# Substitutions in a minibinder against a Brucellaceae tail fiber assembly protein

The target is a tail fiber assembly protein from Brucellaceae, and the sequence used here may represent one domain of it.

Target sequence: MAKFASFDSNGLPVAFYSGDIHGENIPTGAVEISHNDWLEFINNSGMRRWDGEKVVEYTPPLPMPTADDYRREIQNLIDTKAQEKDYDSGATLASYVSSTIPQWAAEAQAFVAWRDAVWLHALTELDKVQSGARSQPTIEGFLAELPTMEWP

The binding site spans a set of strand residues in the target (K3 and V14 through S18), the helical residues D20, I21, H22, W38, I42 and N43, and the loop residues M1 and P13. The binder is a 70-residue minibinder that meets this surface with two helices.

Starting binder: DEDEEEEELEEFYRRMLRLFAEIDELYLEVVEKIDRRRNPRLRREFTRLMFGFSRFASDFIEFYKELKRR

Co-folded model of the target and the binder:
Amino acid sequence: MAKFASFDSNGLPVAFYSGDIHGENIPTGAVEISHNDWLEFINNSGMRRWDGEKVVEYTPPLPMPTADDYRREIQNLIDTKAQEKDYDSGATLASYVSSTIPQWAAEAQAFVAWRDAVWLHALTELDKVQSGARSQPTIEGFLAELPTMEWP
Amino acid sequence: DEDEEEEELEEFYRRMLRLFAEIDELYLEVVEKIDRRRNPRLRREFTRLMFGFSRFASDFIEFYKELKRR
Repeated sequence: MAKFASFDSNGLPVAFYSGDIHGENIPTGAVEISHNDWLEFINNSGMRRWDGEKVVEYTPPLPMPTADDYRREIQNLIDTKAQEKDYDSGATLASYVSSTIPQWAAEAQAFVAWRDAVWLHALTELDKVQSGARSQPTIEGFLAELPTMEWP
Repeated sequence: DEDEEEEELEEFYRRMLRLFAEIDELYLEVVEKIDRRRNPRLRREFTRLMFGFSRFASDFIEFYKELKRR
């Protein structure tokens, strides 16, 4: 059974056709492919492309993070930092800023200052991304550029 | 009789192929709508459904050809 495929600009299949099903309605731009080529495409969805002559491997790009993805990962980083000092969460540690125990108050005040610096940087830079002034970073790269916490 | 049964089976086959073609047209319409929404995850999931249908249609045709040989 003769198989045909239409491809997008990246060589990814958009549609398959066959003489048995589509007859004369096969688009003139469709490319005839072998049965084995068709099997490669349907059994490896998204991982194969047409290079103009044959089926080759394709590695899809990673999905771009959303604004909520960045915010969630930043909050996780903040909470994890508090937990490194045996506090339950960032919110718990922040509640100690006026503690009568000097060590707790010092840690909470340094933490709150750091947390605020993290969000100020993040909001500024994500604004640049949204306006086009900055290329969108990976999550890992963005977390790596955030201010570091220095415990007193 | 056998000739009538063969004609009925052939008509059933042709009807199925026409339905397959209509489904393919609808899939392309849905793909266009997904692409306008810029939803790559949904596009990948829908493409998997389209590829599954391509496999089903091919298997159906091969089954019918084997049935006719017997």

Every structure and every effect on binding described here comes from computation, not experiment. Each trial makes a substitution in the running best and is compared with it.

## Trial 1: M50Y

Binder M50, on helix 2, only grazes target V14. The predicted summary for M50Y is a neutral change.

The tyrosine packs against target A15 and hydrogen-bonds to the backbone of target F16, while binder F51 loses its contact with target P13. The gain and the loss may offset each other. The starting design remains the running best.

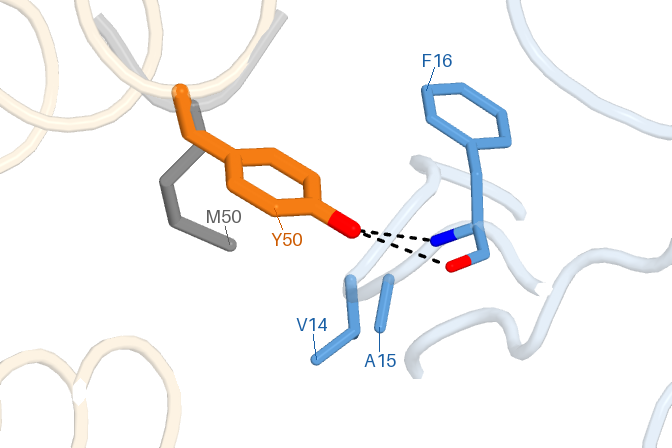
M50Y beside target V14, A15 and F16, with the old side chain in gray, the new one in orange and target residues in blue. These views use one predicted model apiece and draw its polar contacts as dashes; the text goes by what most predictions agree on, which may be fewer bonds.

## Trial 2: L28M

Binder L28, on helix 1, rests against target A15. Modelling L28M suggests poorer binding to the target.

The methionine lies against target V14 instead. Both side chains are hydrophobic, but a flexible methionine may pay more to settle against the strand than a compact, branched leucine does. L28 stays.

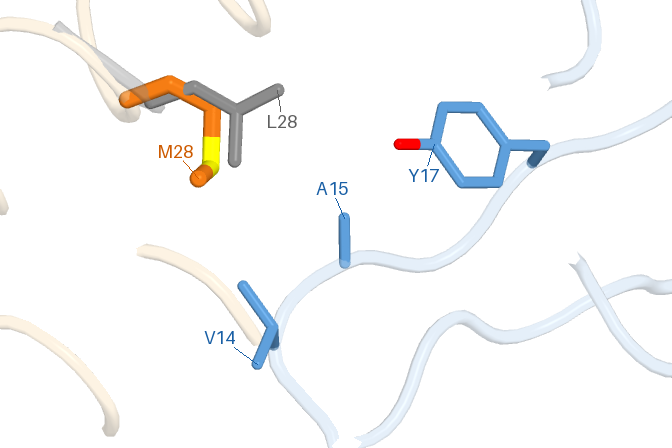
L28M with target V14, A15 and Y17.

## Trial 3: D24G

Binder D24, on helix 1, makes a hydrogen bond to target H22. Once D24G is in the sequence, affinity is expected to be lower.

The variant has no reliable pose, so its contacts cannot be read. Glycine offers no side chain to H22 and tends to destabilize helices, and either effect could contribute. The substitution is dropped.

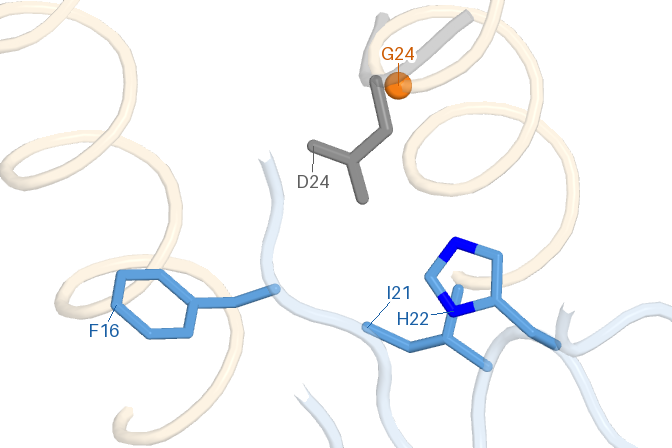
D24G with target F16, I21 and H22.

## Trial 4: A21V

Binder A21, on helix 1, lies at the edge of contact with target I21 and H22. If you make A21V in this binder, predicted binding goes down.

The complex can no longer be modelled with confidence. Valine branches close to the backbone, which suits a helix less well than alanine does and may crowd the target here. A21 stays.

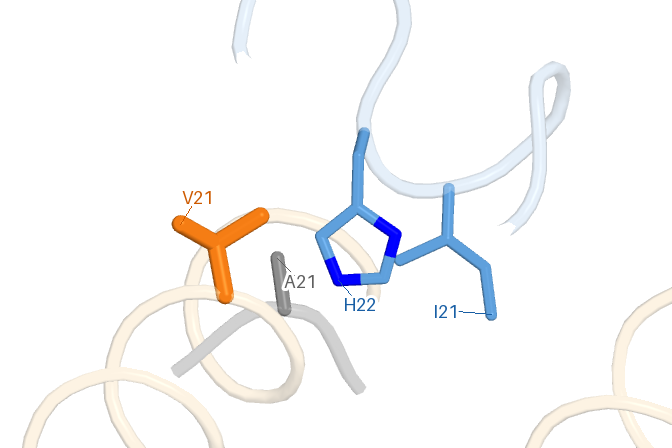
A21V with target I21 and H22.

## Trial 5: F51V

Binder F51, on helix 2, sits against target P13, F16, F41, I42 and S45. The predicted outcome for F51V, compared with the running best, is a large loss.

No dependable binding arrangement emerges. Valine is still hydrophobic, but it is probably too short to span this largely nonpolar patch as the phenyl ring does. F51 is retained.

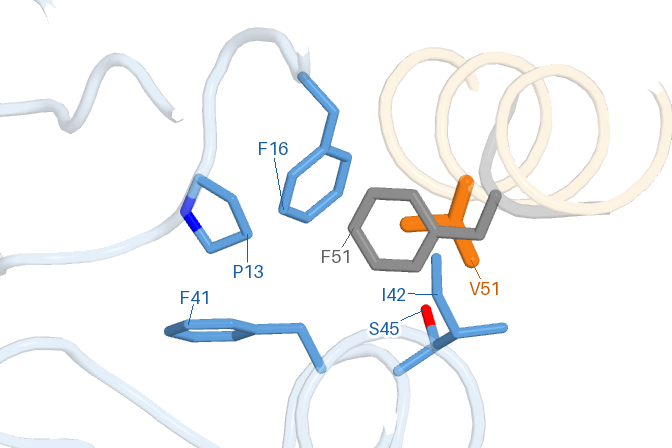
F51V with target P13, F16, F41, I42 and S45.

## Trial 6: Y13R

Binder Y13, on helix 1, makes only marginal contact with target D20. In summary, Y13R is a predicted setback.

An arginine near an aspartate could in principle form a salt bridge, but the pose is too uncertain to show one. The tyrosine's faint contact does not explain the result, and its role may lie within the binder's own fold. Y13 stays.

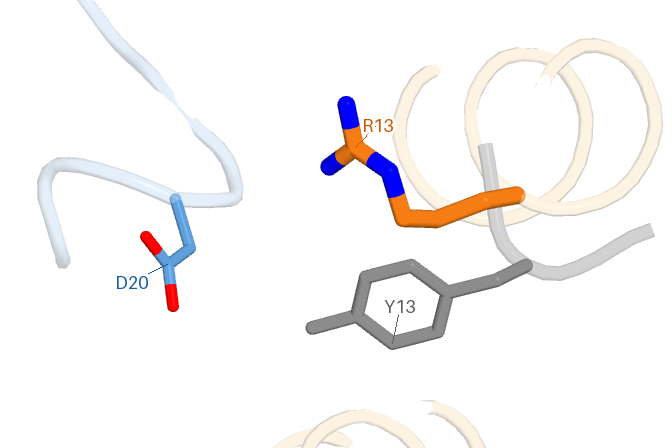
Y13R with target D20.

## Trial 7: S54T

Binder S54, on helix 2, hydrogen-bonds to target W38. The calculation for S54T suggests weaker binding.

The variant's placement on the target is uncertain. Threonine preserves the hydroxyl, so the likelier difficulty is its extra methyl group, which may not fit beside W38 or may disfavor the helix. Serine is kept.

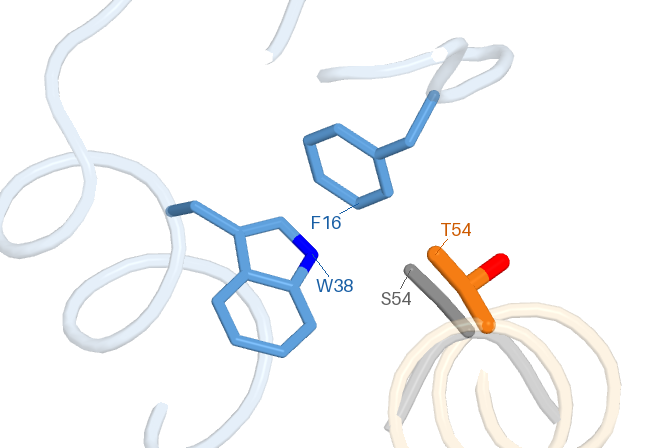
S54T, laid onto the earlier design's pose, with target F16 and W38.

## Trial 8: A57F

Binder A57, on helix 2, just brushes target I21. With A57F in place, predicted affinity is lower.

The model does not settle on a trustworthy pose. A phenyl ring is chemically a good partner for isoleucine, but there may be no room for one at this position. The starting design is still the running best.

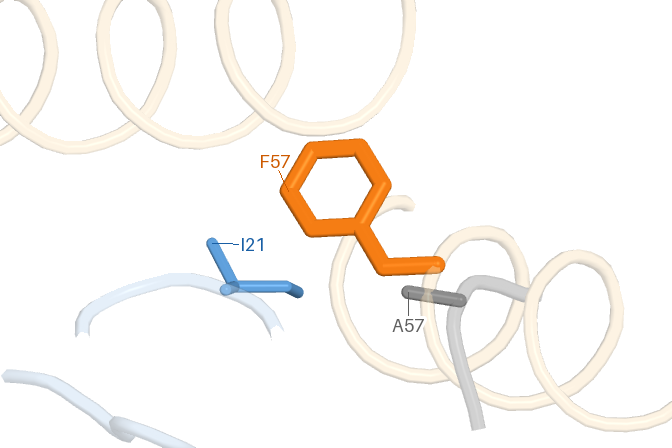
A57F with target I21.

## Trial 9: S58F

Binder S58, on helix 2, hydrogen-bonds to target K3 and lies against target W38. If you make S58F, modelled binding goes up.

The phenylalanine gives up the hydrogen bond and packs against target M1, K3, F16, Y17, S18, I21 and W38. Binder R55 also gains contact with target W38. These residues appear to line a pocket that serine leaves mostly empty, and burying a ring among their aromatic and aliphatic groups probably outweighs the lost polar contact. The S58F design becomes the running best.

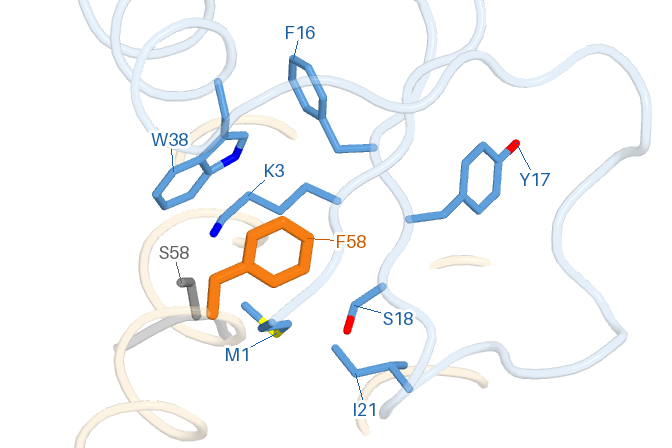
S58F with target M1, K3, F16, Y17, S18, I21 and W38.

## Trial 10: R18D

Binder R18, on helix 1, has no consistent contact with the target. Against the running best, the computed outcome for R18D is a wash.

The aspartate makes no lasting contact either. Reversing the charge probably matters little because this position lies outside the interface. The substitution is not carried forward.

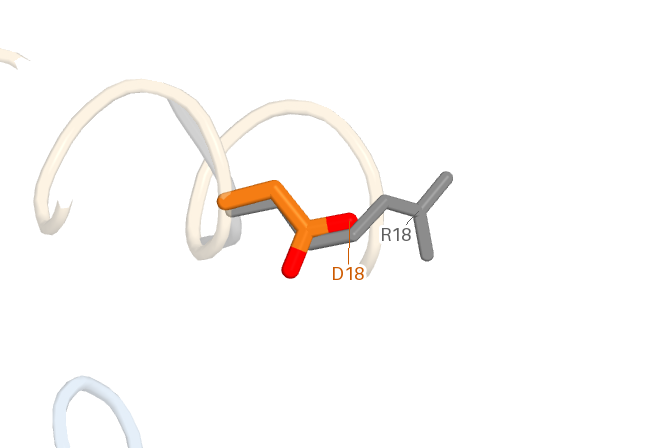
R18D, with no target residue close enough to be drawn.

## Trial 11: S54D

In the running best, binder S54 packs against target F16 as well as hydrogen-bonding to target W38. The predicted summary for S54D is a setback.

The aspartate only skims those two residues, and binder F51 trades its contact with target S45 for one with V14. A carboxylate is costly to strip of water next to aromatic rings. Together with S54T, this suggests a snug position that suits a small, uncharged side chain. S54 stays.

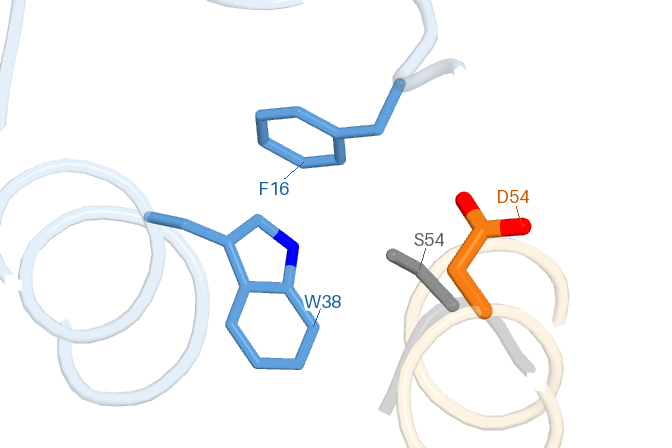
S54D with target F16 and W38.

## Trial 12: D24H

Binder D24, on helix 1, still holds its hydrogen bond to target H22. Modelling D24H suggests better binding to the target.

The histidine packs against target Y17 and H22. Elsewhere, binder F51 shifts from target S45 to V14, and binder S54 loses its hydrogen bond to target W38. Ring packing seems to be worth more than the hydrogen bonds given up. Considering glycine as well, position 24 appears to reward a side chain that engages the target, with a ring serving better than a carboxylate. The running best is now S58F/D24H.

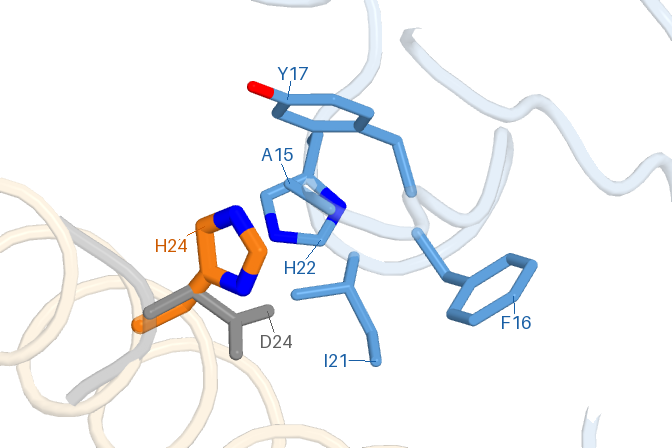
D24H with target A15, F16, Y17, I21 and H22.

## Trial 13: F20Q

Binder F20, on helix 1, leans on target I21. Once F20Q is in the sequence, affinity is predicted to be much lower.

No convincing pose remains. A polar amide is a poor substitute for a phenyl ring against isoleucine. The size of the loss hints that F20 may also help hold the binder's helices together, though the target contacts cannot show this. F20 is retained.

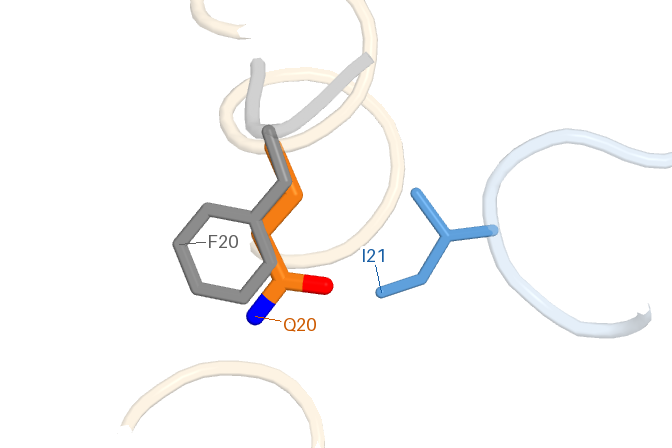
F20Q with target I21.

## Trial 14: A21I

In the running best, binder A21 is only just within reach of target I21. If you make A21I, computed binding goes down.

The new isoleucine does pack against target I21. Binder Y27 gains a hydrogen bond to the backbone of target V14, and binder F51 leaves V14 for target F41 and S45. These added contacts do not account for the loss. Valine and isoleucine both branch near the backbone, so helix strain or crowding is a plausible shared cause. The binder keeps A21.

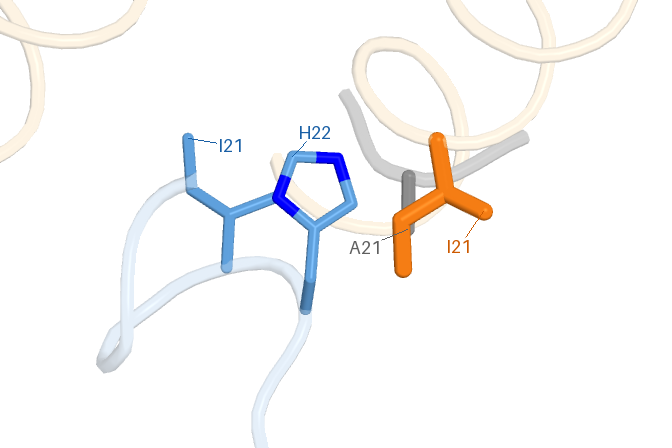
Binder substitution A21I with target I21 and H22.

## Trial 15: F58R

Binder F58, on helix 2, occupies the pocket formed by target M1, K3, F16, Y17, S18, I21 and W38. Relative to the running best, the predicted outcome for F58R is a large loss.

The variant cannot be placed on the target with confidence. Arginine is large, but it would bring a positive charge into mostly nonpolar surroundings and close to target K3. Size alone does not seem to satisfy this pocket, and F58 stays.

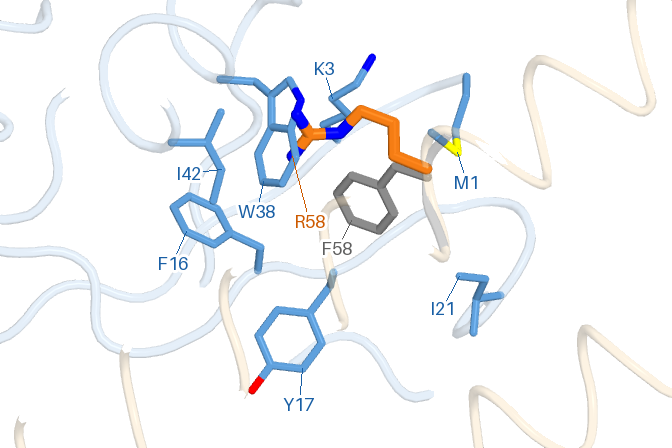
F58R, laid onto the earlier design's pose, with target M1, K3, F16, Y17, I21, W38 and I42.

## Trial 16: Y27F

Binder Y27, on helix 1, has no persistent contact with the target in the running best. In summary, Y27F is a predicted improvement.

The phenylalanine has none either, so the contacts leave the gain unexplained. Removing the hydroxyl may subtly alter packing within the binder. The substitution is carried forward, making S58F/D24H/Y27F the running best.

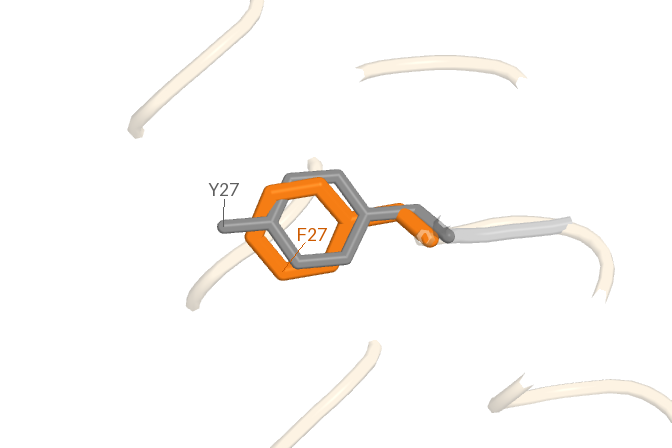
Y27F, with no target residue near enough to be drawn.

## Trial 17: F58G

Binder F58 still packs into the target pocket bounded by M1, K3, F16 through S18, I21 and W38. The calculation for F58G suggests far poorer binding.

Glycine retains only a glancing contact with target K3, and binder L28 picks up target Y17. That new contact is apparently little compensation for an emptied pocket and a probably more flexible helix. The substitution is dropped.

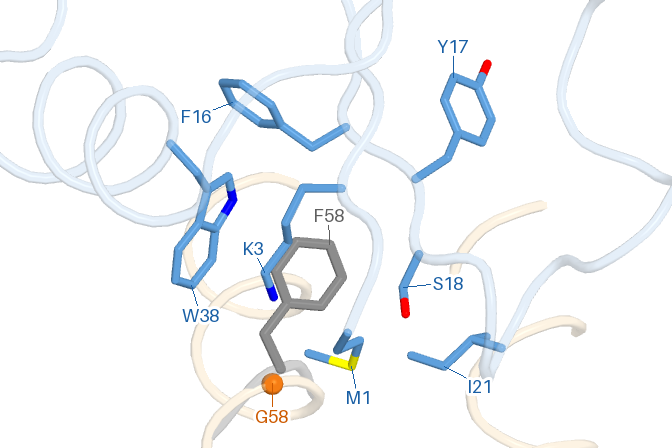
F58G with target M1, K3, F16, Y17, S18, I21 and W38.

## Trial 18: F58D

The ring of binder F58 again starts in contact with target M1, K3, F16, Y17, S18, I21 and W38. With F58D in the sequence, affinity is expected to be much lower.

The aspartate forms a salt bridge with target K3 and packs against M1 and W38, but it loses F16, Y17, S18 and I21. Even a well-matched charge seems unable to replace the ring. Serine, arginine, glycine and aspartate all trail phenylalanine here, consistent with a pocket that needs nonpolar bulk. F58 stays.

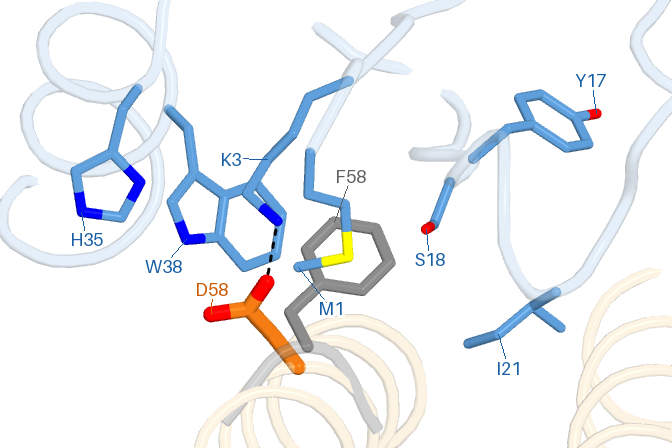
F58D with target M1, K3, Y17, S18, I21, H35 and W38.

## The final design

The best design overall carries D24H/Y27F/S58F. Its predicted binding is far better than that of the starting design, and its interface is modelled with confidence.

Final binder: DEDEEEEELEEFYRRMLRLFAEIHELFLEVVEKIDRRRNPRLRREFTRLMFGFSRFAFDFIEFYKELKRR

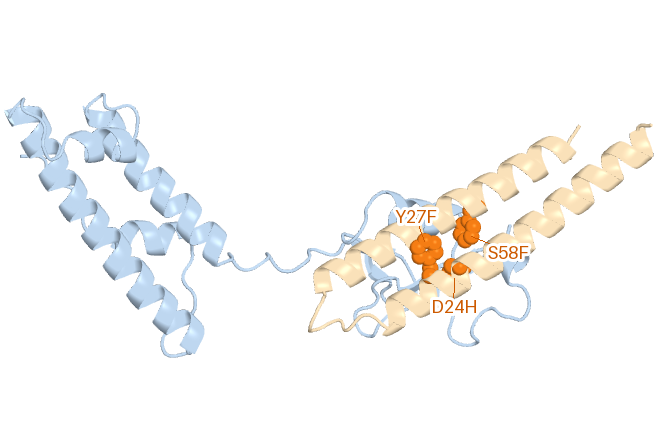
The whole final complex, with the target in pale blue, the binder in pale orange and the side chains that differ from the start as orange spheres.

## What the predictions favor for this target

The predictions favor two aromatic anchors on binder helix 2. F58 fills the target pocket between M1, K3, F16, Y17, S18, I21 and W38, while F51 covers target P13, V14 and F16. On helix 1, they favor a hydrophobic ring at position 20 against target I21, and histidine at 24 against target Y17 and H22. Leucine is preferred to methionine at binder position 28, and phenylalanine to tyrosine at 27, although neither has a steady target contact in the final model.

Around this core, binder L17 packs against target D20, M50 against target A15, and I61 against target M1, D20 and I21. Binder R55 lies along target W38 and I42 and hydrogen-bonds to N43, and binder K65 forms a salt bridge with target D20. Of these supporting positions only 50 is varied in the trials, and it tolerates tyrosine.

The predictions disfavor shrinking the anchors, placing either charge in the pocket at binder position 58, making position 20 polar, putting glycine at 24 and replacing Y13 with arginine. They also favor leaving binder A21, S54 and A57 small, since every larger replacement tried there weakens modelled binding. Overall, this target appears to reward rings placed where it has room for them more than it rewards added hydrogen bonds or salt bridges.